The target is isoleucine--tRNA ligase from Nitrolancea hollandica, the enzyme that charges tRNA with isoleucine; the chain used here may be only one domain of it. The binder is a nanobody, a single antibody domain that reaches its target mainly through three loops, CDR1 to CDR3. Both chains are numbered sequentially as shown.

Target sequence: MLVEIKSRPGYSVAEDRDFIVALDLTITPELHLEGLARDFVRGVQDARKNAGLKIEDTITTVYQVTGEAAEAIERFSEYIKAETLSVDLRPGTPGDGMHVEQVKVGKYPVAIGIQVTGKPKETD

Starting nanobody: QVQLQESGGGLVQAGGSLRLSCAASGNISIFNLLGWYRQAPGKEREFVAGIVGERLYYADSVKGRFTISRDNAKNTVYLQMNSLKPEDTAVYYCAAFRLSVARWYWGQGTQVTVSS

Nothing here is measured in a lab: the structures are computed, and each effect is called from how favorably a structure prediction model rates the interface.

In the starting model, the binder's L33 (CDR1) and W104 (CDR3) cover the target's E56, while Y57 (CDR2) and the framework residue F47 rest on I55. V52 (CDR2) meets L85, and R55 lies along Q45. In CDR3, F97 touches T58 and L99 sits among K81, S86 and V87. R45, in the framework, forms a salt bridge with E122. The target surface is mixed, with greasy spots set among charged side chains.

## Trial 1: F97L

For binding to the target, F97L is predicted to be highly beneficial, and it is carried forward. In CDR3, F97 lies against the target's T58; L97 turns to P120 instead. L99 takes up contact with T58 but gives up K81 and V87, and A102 gains a backbone hydrogen bond with K121. One inference is that the smaller, still greasy leucine lets this loop settle better.

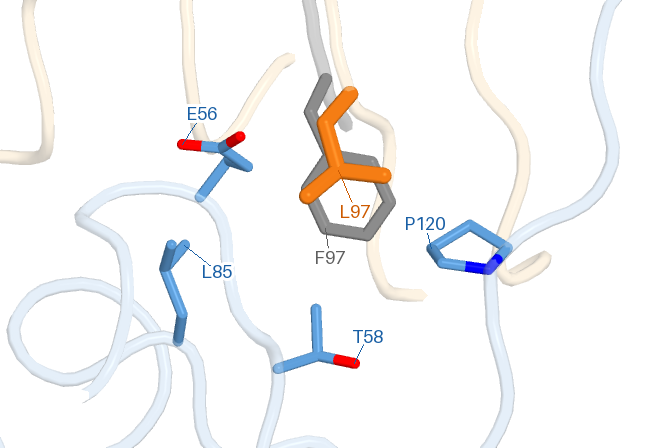
F97L, with the old side chain in gray, the new one in orange and the target's E56, T58, L85 and P120 in blue. Here and below, any dashes link polar atoms that lie close in one sampled model; the description keeps to bonds found in a majority of the models.

## Trial 2: G53I

Modelled binding to the target after G53I: reduced, so the parent sequence stays. G53, in CDR2, has only slight contact with the target's E83. I53 covers both A82 and E83, yet neighboring E54 loses its salt bridge with the target's R38 and its backbone hydrogen bond to E83. The likely reason is that a bulky, greasy side chain gains little beside a charged glutamate and disturbs E54.

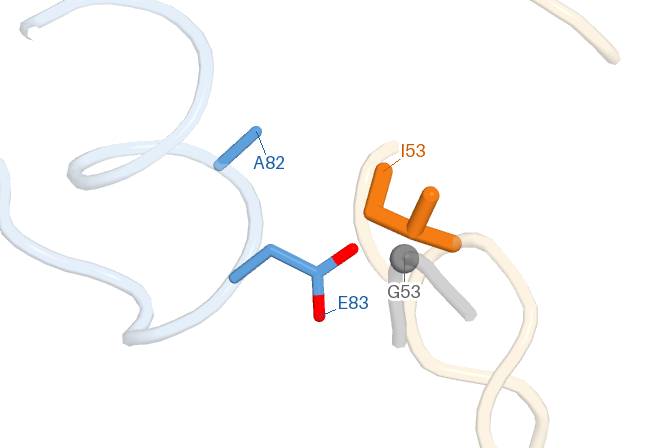
G53I beside the target's A82 and E83.

## Trial 3: E54Y + R55I + R103D

Looking at E54Y + R55I + R103D today. Predicted call: strongly reduces binding. The parent sequence is kept. Its E54 pairs with the target's R38, R55 forms a salt bridge with E83, and R103 in CDR3 lies against K121. With all three changed, the model no longer places these residues reliably. Losing two charge pairings in CDR2 may contribute, but the trial cannot say which mutation does the harm.

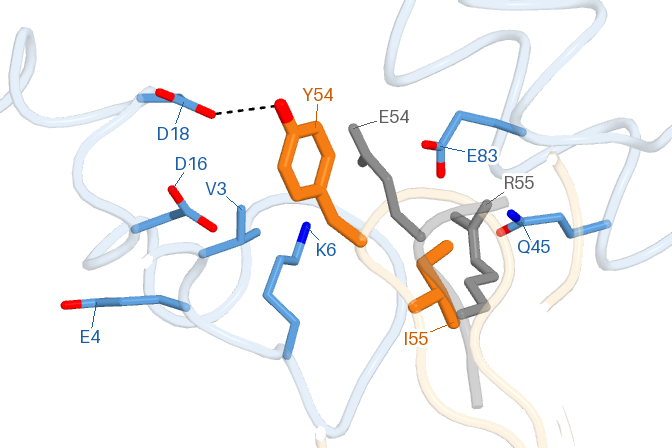
E54Y and R55I, with the target's V3, E4, K6, D16, D18, Q45 and E83.

## Trial 4: Y57D

Binding-wise, the Y57D variant is predicted to be essentially unchanged, and the parent sequence stays. Y57 sits on the target's I55 from CDR2, and D57 still does. Y37 gains a hydrogen bond to E56 and contact with P120, while E54 lets go of E83. These gains and losses may simply offset each other.

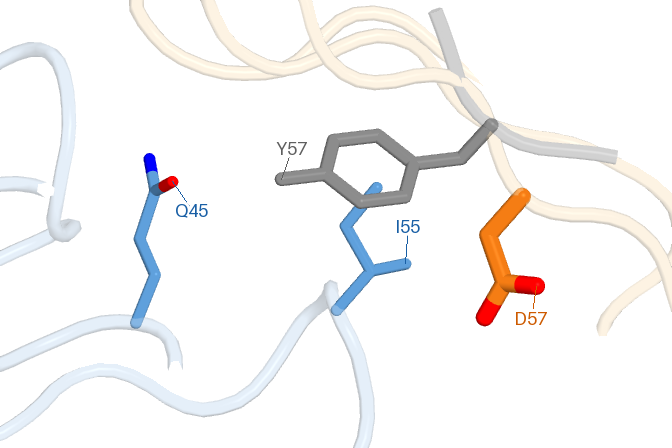
Y57D near the target's Q45 and I55.

## Trial 5: R55H

As a variant of the parent sequence, R55H is predicted to be about as effective a binder of the target, and it is not carried forward. R55, in CDR2, holds the target's E83 through a salt bridge. H55 replaces that with hydrogen bonds to Q45 and E83. Histidine is shorter but still polar, which plausibly explains why little is lost.

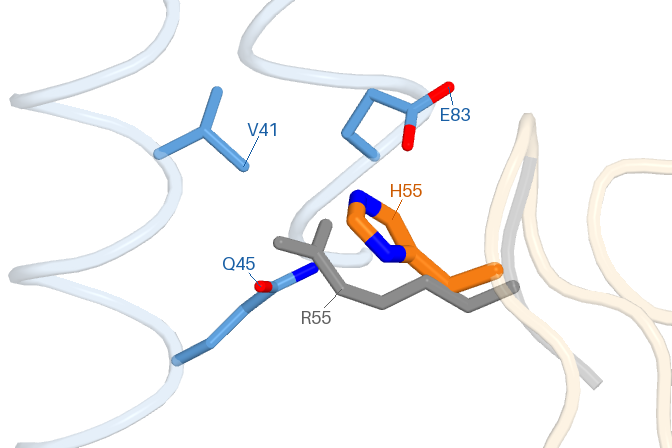
R55H with the target's V41, Q45 and E83.

## Trial 6: W104R

For binding to the target, W104R is predicted to be neutral, and the parent sequence stays. W104 spreads over the target's E56, P120 and E122 from CDR3. R104 keeps P120 and E122, adds a salt bridge with E122, and gives up E56; W106 also loses its contact with E122. The new charge pairing probably makes up for the lost aromatic surface.

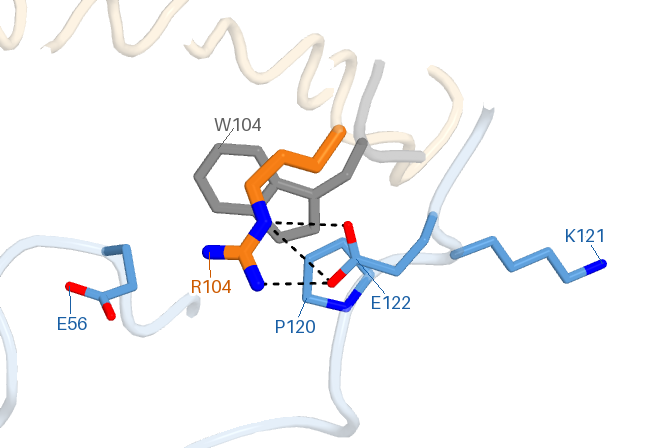
W104R with the target's E56, P120, K121 and E122.

## Trial 7: L33F + S100R + A102Q

Modelled binding to the target after L33F + S100R + A102Q: improved, and all three mutations are carried forward. In CDR1, F33 covers the target's E56 just as L33 does. In CDR3, A102 touches P120, whereas Q102 reaches V87 and keeps the backbone hydrogen bond with K121. Residue 100 has no steady contact either way. More side-chain reach at 33 and 102 may help, but the shares cannot be separated here.

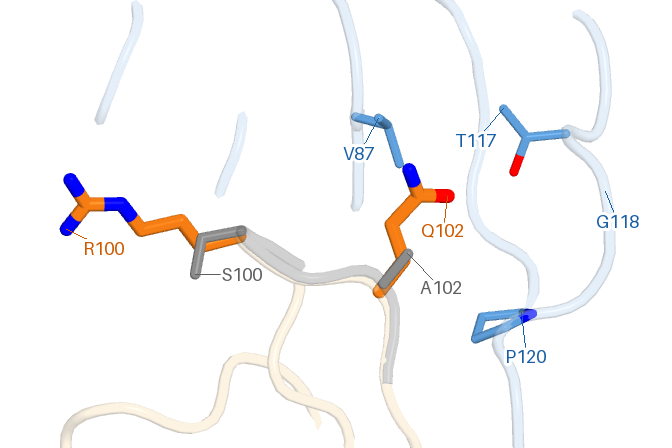
A102Q and S100R, with the target's V87, T117, G118 and P120.

## Trial 8: Y57D

Looking at Y57D again today, now in the newer parent sequence. Predicted call: enhances binding. It is carried forward. D57 rests on the target's I55, as Y57 does, but the whole pose shifts. V52 now also meets I55, L99 regains K81, and W106 gains a hydrogen bond to the backbone of K121, while Q102 and W104 lose backbone bonds with K121. The gain seems to come from this resettling rather than from any new contact by D57 itself.

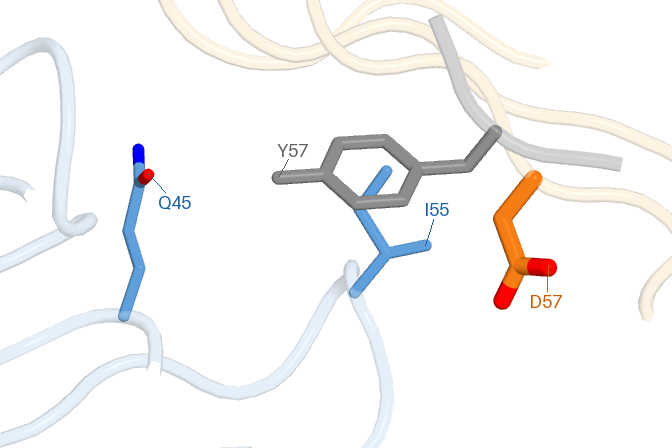
Y57D near the target's Q45 and I55, in the newer parent sequence.

## Trial 9: N32Y + R55D + W104Q

Binding-wise, the N32Y + R55D + W104Q variant is predicted to be severely impaired, and the parent sequence stays. There, N32 sits loosely near the target's A82 and L85, R55 lies on Q45 and I55 with a hydrogen bond to the backbone of E83, and W104 covers K119 and P120. None of the three replacements is placed reliably. An aspartate at 55 would bring negative charge close to E83, a plausible cost, though no single mutation can be blamed.

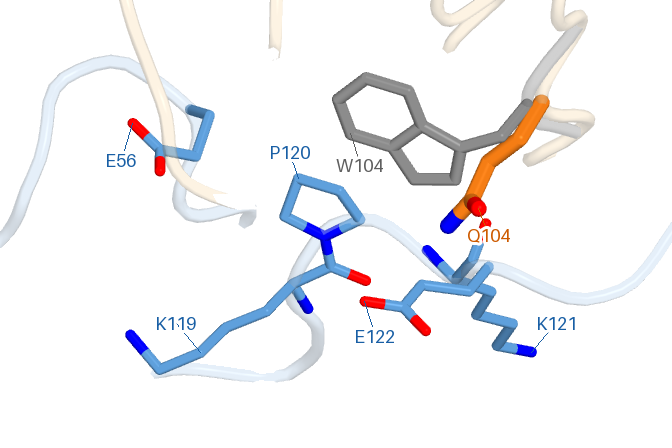
W104Q, laid onto the earlier design's pose, with the target's E56, K119, P120, K121 and E122.

## Trial 10: N32F

As a variant of the parent sequence, N32F is predicted to be a far weaker binder of the target, and it is dropped. N32, in CDR1, makes only light contact with the target's A82 and L85. F32 has no dependable position in the model, so contacts cannot explain the result. One inference is that a large aromatic ring does not fit where a small polar side chain does.

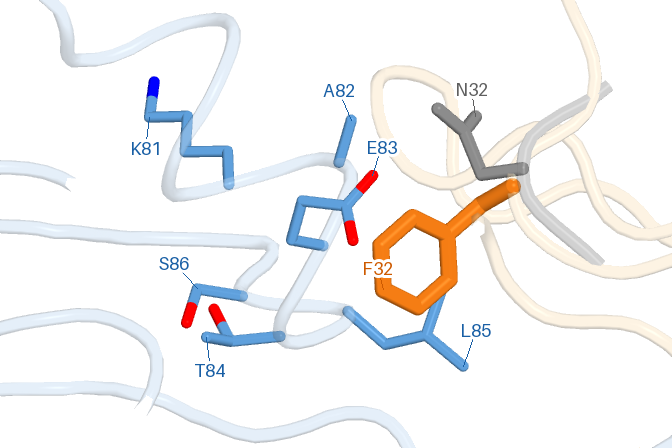
N32F, laid onto the earlier design's pose, with the target's K81, A82, E83, T84, L85 and S86.

## Trial 11: F33I

For binding to the target, F33I is predicted to be strongly detrimental, so F33 stays. I33 keeps the target's E56 and even adds L85, and E54 regains its salt bridge with the target's R38. But L99 loses K81, S86 and V87. Isoleucine is smaller and has no aromatic ring, so it probably supports the neighboring loops less well.

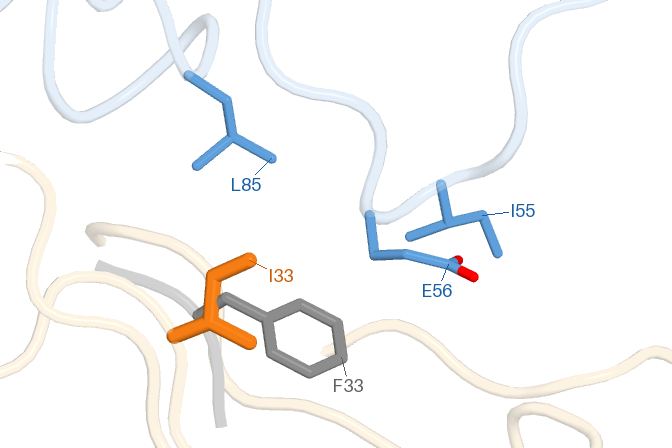
F33I with the target's I55, E56 and L85.

## Trial 12: F33I + D57Y + L97F

Modelled binding to the target after F33I + D57Y + L97F: reduced, and the parent sequence stays. I33 touches the target's E56 and L85, Y57 keeps I55, and F97 gains fuller contact with T58 and P120. E54 also recovers its links to R38 and E83. Against that, V52 loses I55 and W106 loses its hydrogen bond to the backbone of K121. The extra contact does not pay off, and the trial does not show which mutation costs most.

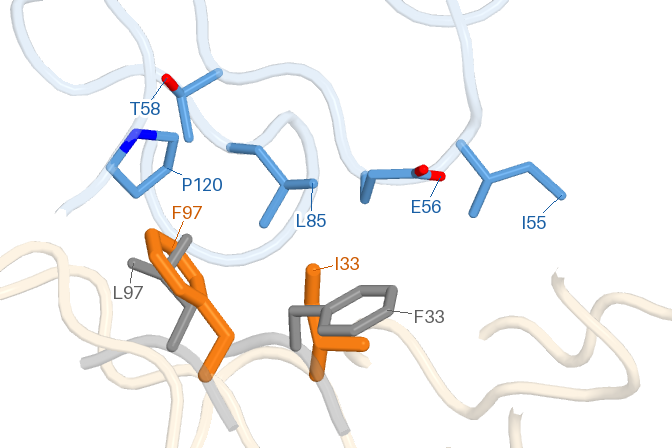
F33I and L97F, with the target's I55, E56, T58, L85 and P120.

## Trial 13: L99Y

Looking at L99Y today. Predicted call: strongly reduces binding. L99 stays. In CDR3, it nestles against the target's K81, L85, S86 and V87, and Y99 has no settled place there. Tyrosine is larger and carries a polar hydroxyl, so it is probably a poor fit for a spot that suits a compact, greasy side chain.

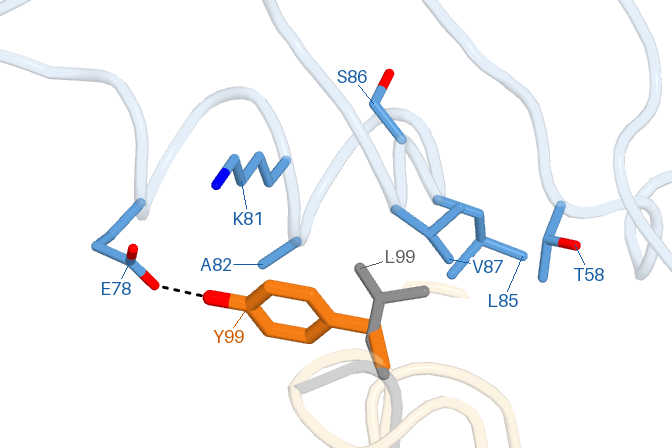
L99Y with the target's T58, E78, K81, A82, L85, S86 and V87.

## Trial 14: G50K

Binding-wise, the G50K variant is predicted to be severely impaired, and the parent sequence stays. G50, at the start of CDR2, only grazes the target's I55. K50 lies fully against it, while V52 and D57 lose I55 and F33 moves from E56 to I55. R55 does gain a salt bridge with E83. The long, charged lysine probably crowds out neighbors that share I55.

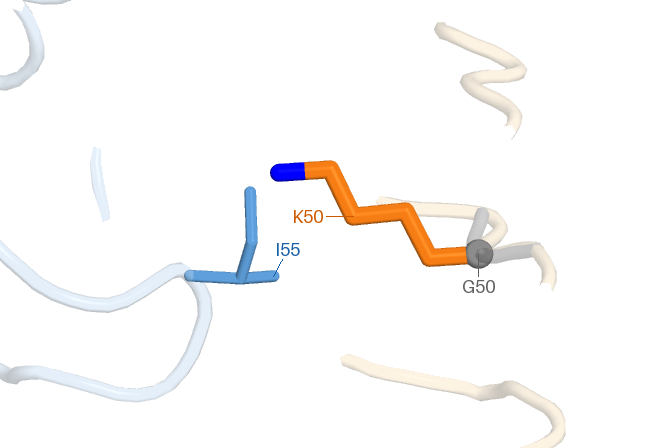
G50K at the target's I55, with the old binder laid onto the new pose.

## Trial 15: F33L

As a variant of the parent sequence, F33L is predicted to be a weaker binder of the target, and F33 stays. L33 still covers the target's E56, and E54 gains a salt bridge with R38, so the listed contacts do not explain the loss. The missing aromatic surface is a plausible cause.

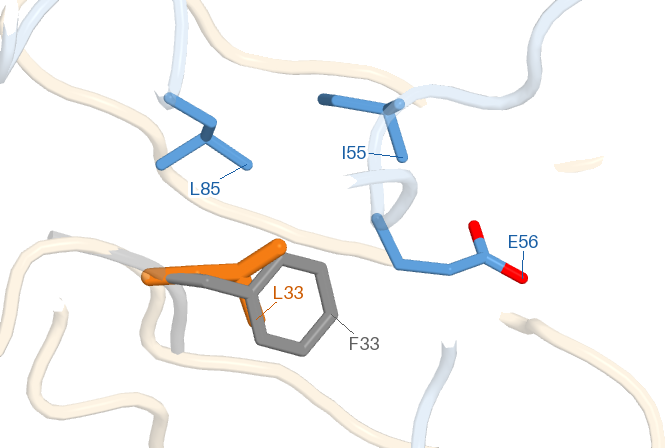
F33L with the target's I55, E56 and L85.

## Trial 16: F33L + V52A + L99D

For binding to the target, F33L + V52A + L99D is predicted to be strongly detrimental, and the parent sequence stays. There, F33 covers the target's E56, V52 touches I55, E83 and L85, and L99 fills the spot by K81, L85, S86 and V87. None of the replacements is placed with confidence. Trading greasy surface for a small alanine and a charged aspartate likely hurts, though the shares stay unknown.

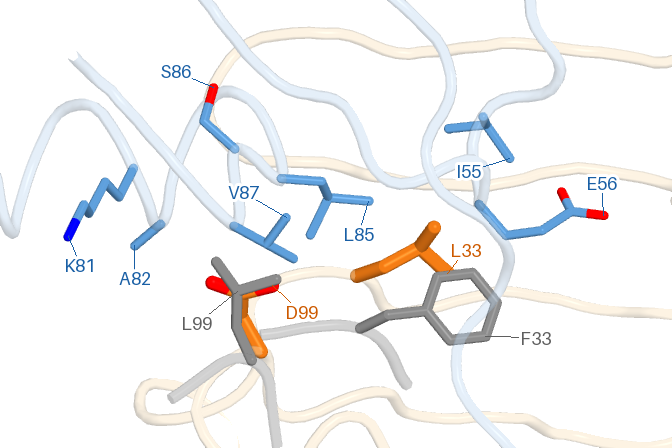
L99D and F33L, with the target's I55, E56, K81, A82, L85, S86 and V87.

## Trial 17: V52A + L97I + L99F

Modelled binding to the target after V52A + L97I + L99F: strongly reduced, and the parent sequence stays. A52 keeps the target's I55 but loses E83 and L85. I97 moves onto P120, and F99 holds L85, S86 and V87 but not K81. W106 loses its hydrogen bond to the backbone of K121. Less greasy contact from position 52 may matter, but the three mutations cannot be separated.

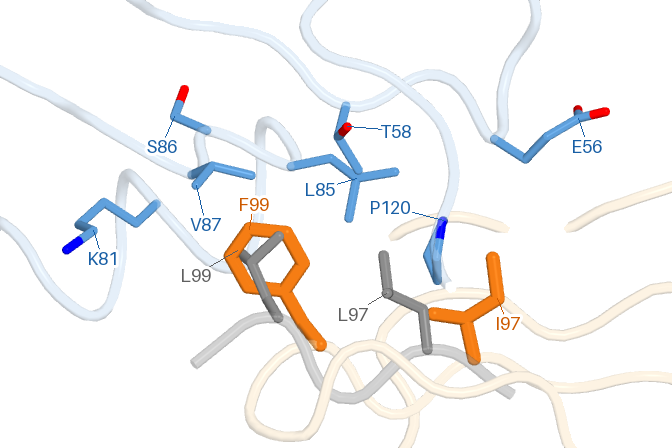
L99F and L97I, with the target's E56, T58, K81, L85, S86, V87 and P120.

## The final design

The overall best is the parent sequence left standing, which carries F97L, L33F, S100R, A102Q and Y57D. It is predicted to bind far better than the start, with moderate confidence in its interface.

Final sequence: QVQLQESGGGLVQAGGSLRLSCAASGNISIFNFLGWYRQAPGKEREFVAGIVGERLDYADSVKGRFTISRDNAKNTVYLQMNSLKPEDTAVYYCAALRLRVQRWYWGQGTQVTVSS

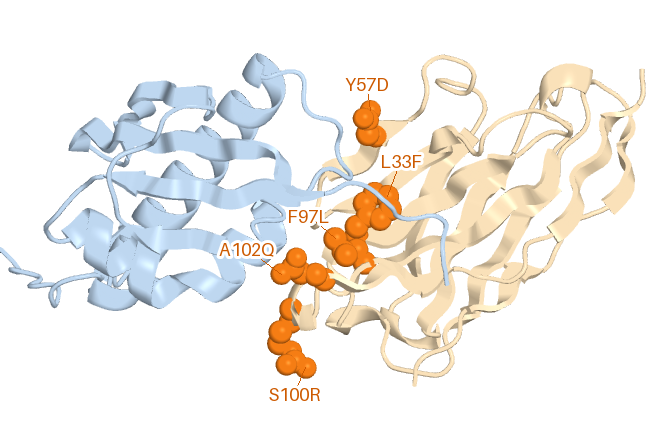
The whole final complex, with the target in pale blue, the binder in pale orange and the side chains that differ from the start as orange spheres.

## What this target wants

The predictions favor a compact, greasy CDR3 contact at L99, set among the target's K81, L85, S86 and V87. Tyrosine fails there alone; aspartate and phenylalanine fail only in groups. At 97, leucine clearly beats phenylalanine in the first background, while later changes there are tangled with others. At 33, over E56, an aromatic phenylalanine is favored over leucine or isoleucine.

Around I55 and E83, the predictions favor keeping CDR2 small where it is small: G50 and G53 both lose out to bulkier side chains. V52 looks worth keeping, though alanine is tried only in company. At 55, arginine and histidine score alike, and both can bond with E83; isoleucine and aspartate appear only in failing groups. Aspartate at 57 is neutral in one background and helpful in another, so its value depends on its surroundings.

N32 is best left alone, since phenylalanine there is strongly disfavored. At 104, tryptophan and arginine are equally acceptable beside P120 and E122. The separate worth of S100R and A102Q remains open. The framework residues Y37, R45, F47 and W106 also line the interface, near I55, P120, K121 and E122, but they are never varied, so keeping them is a precaution rather than a tested rule.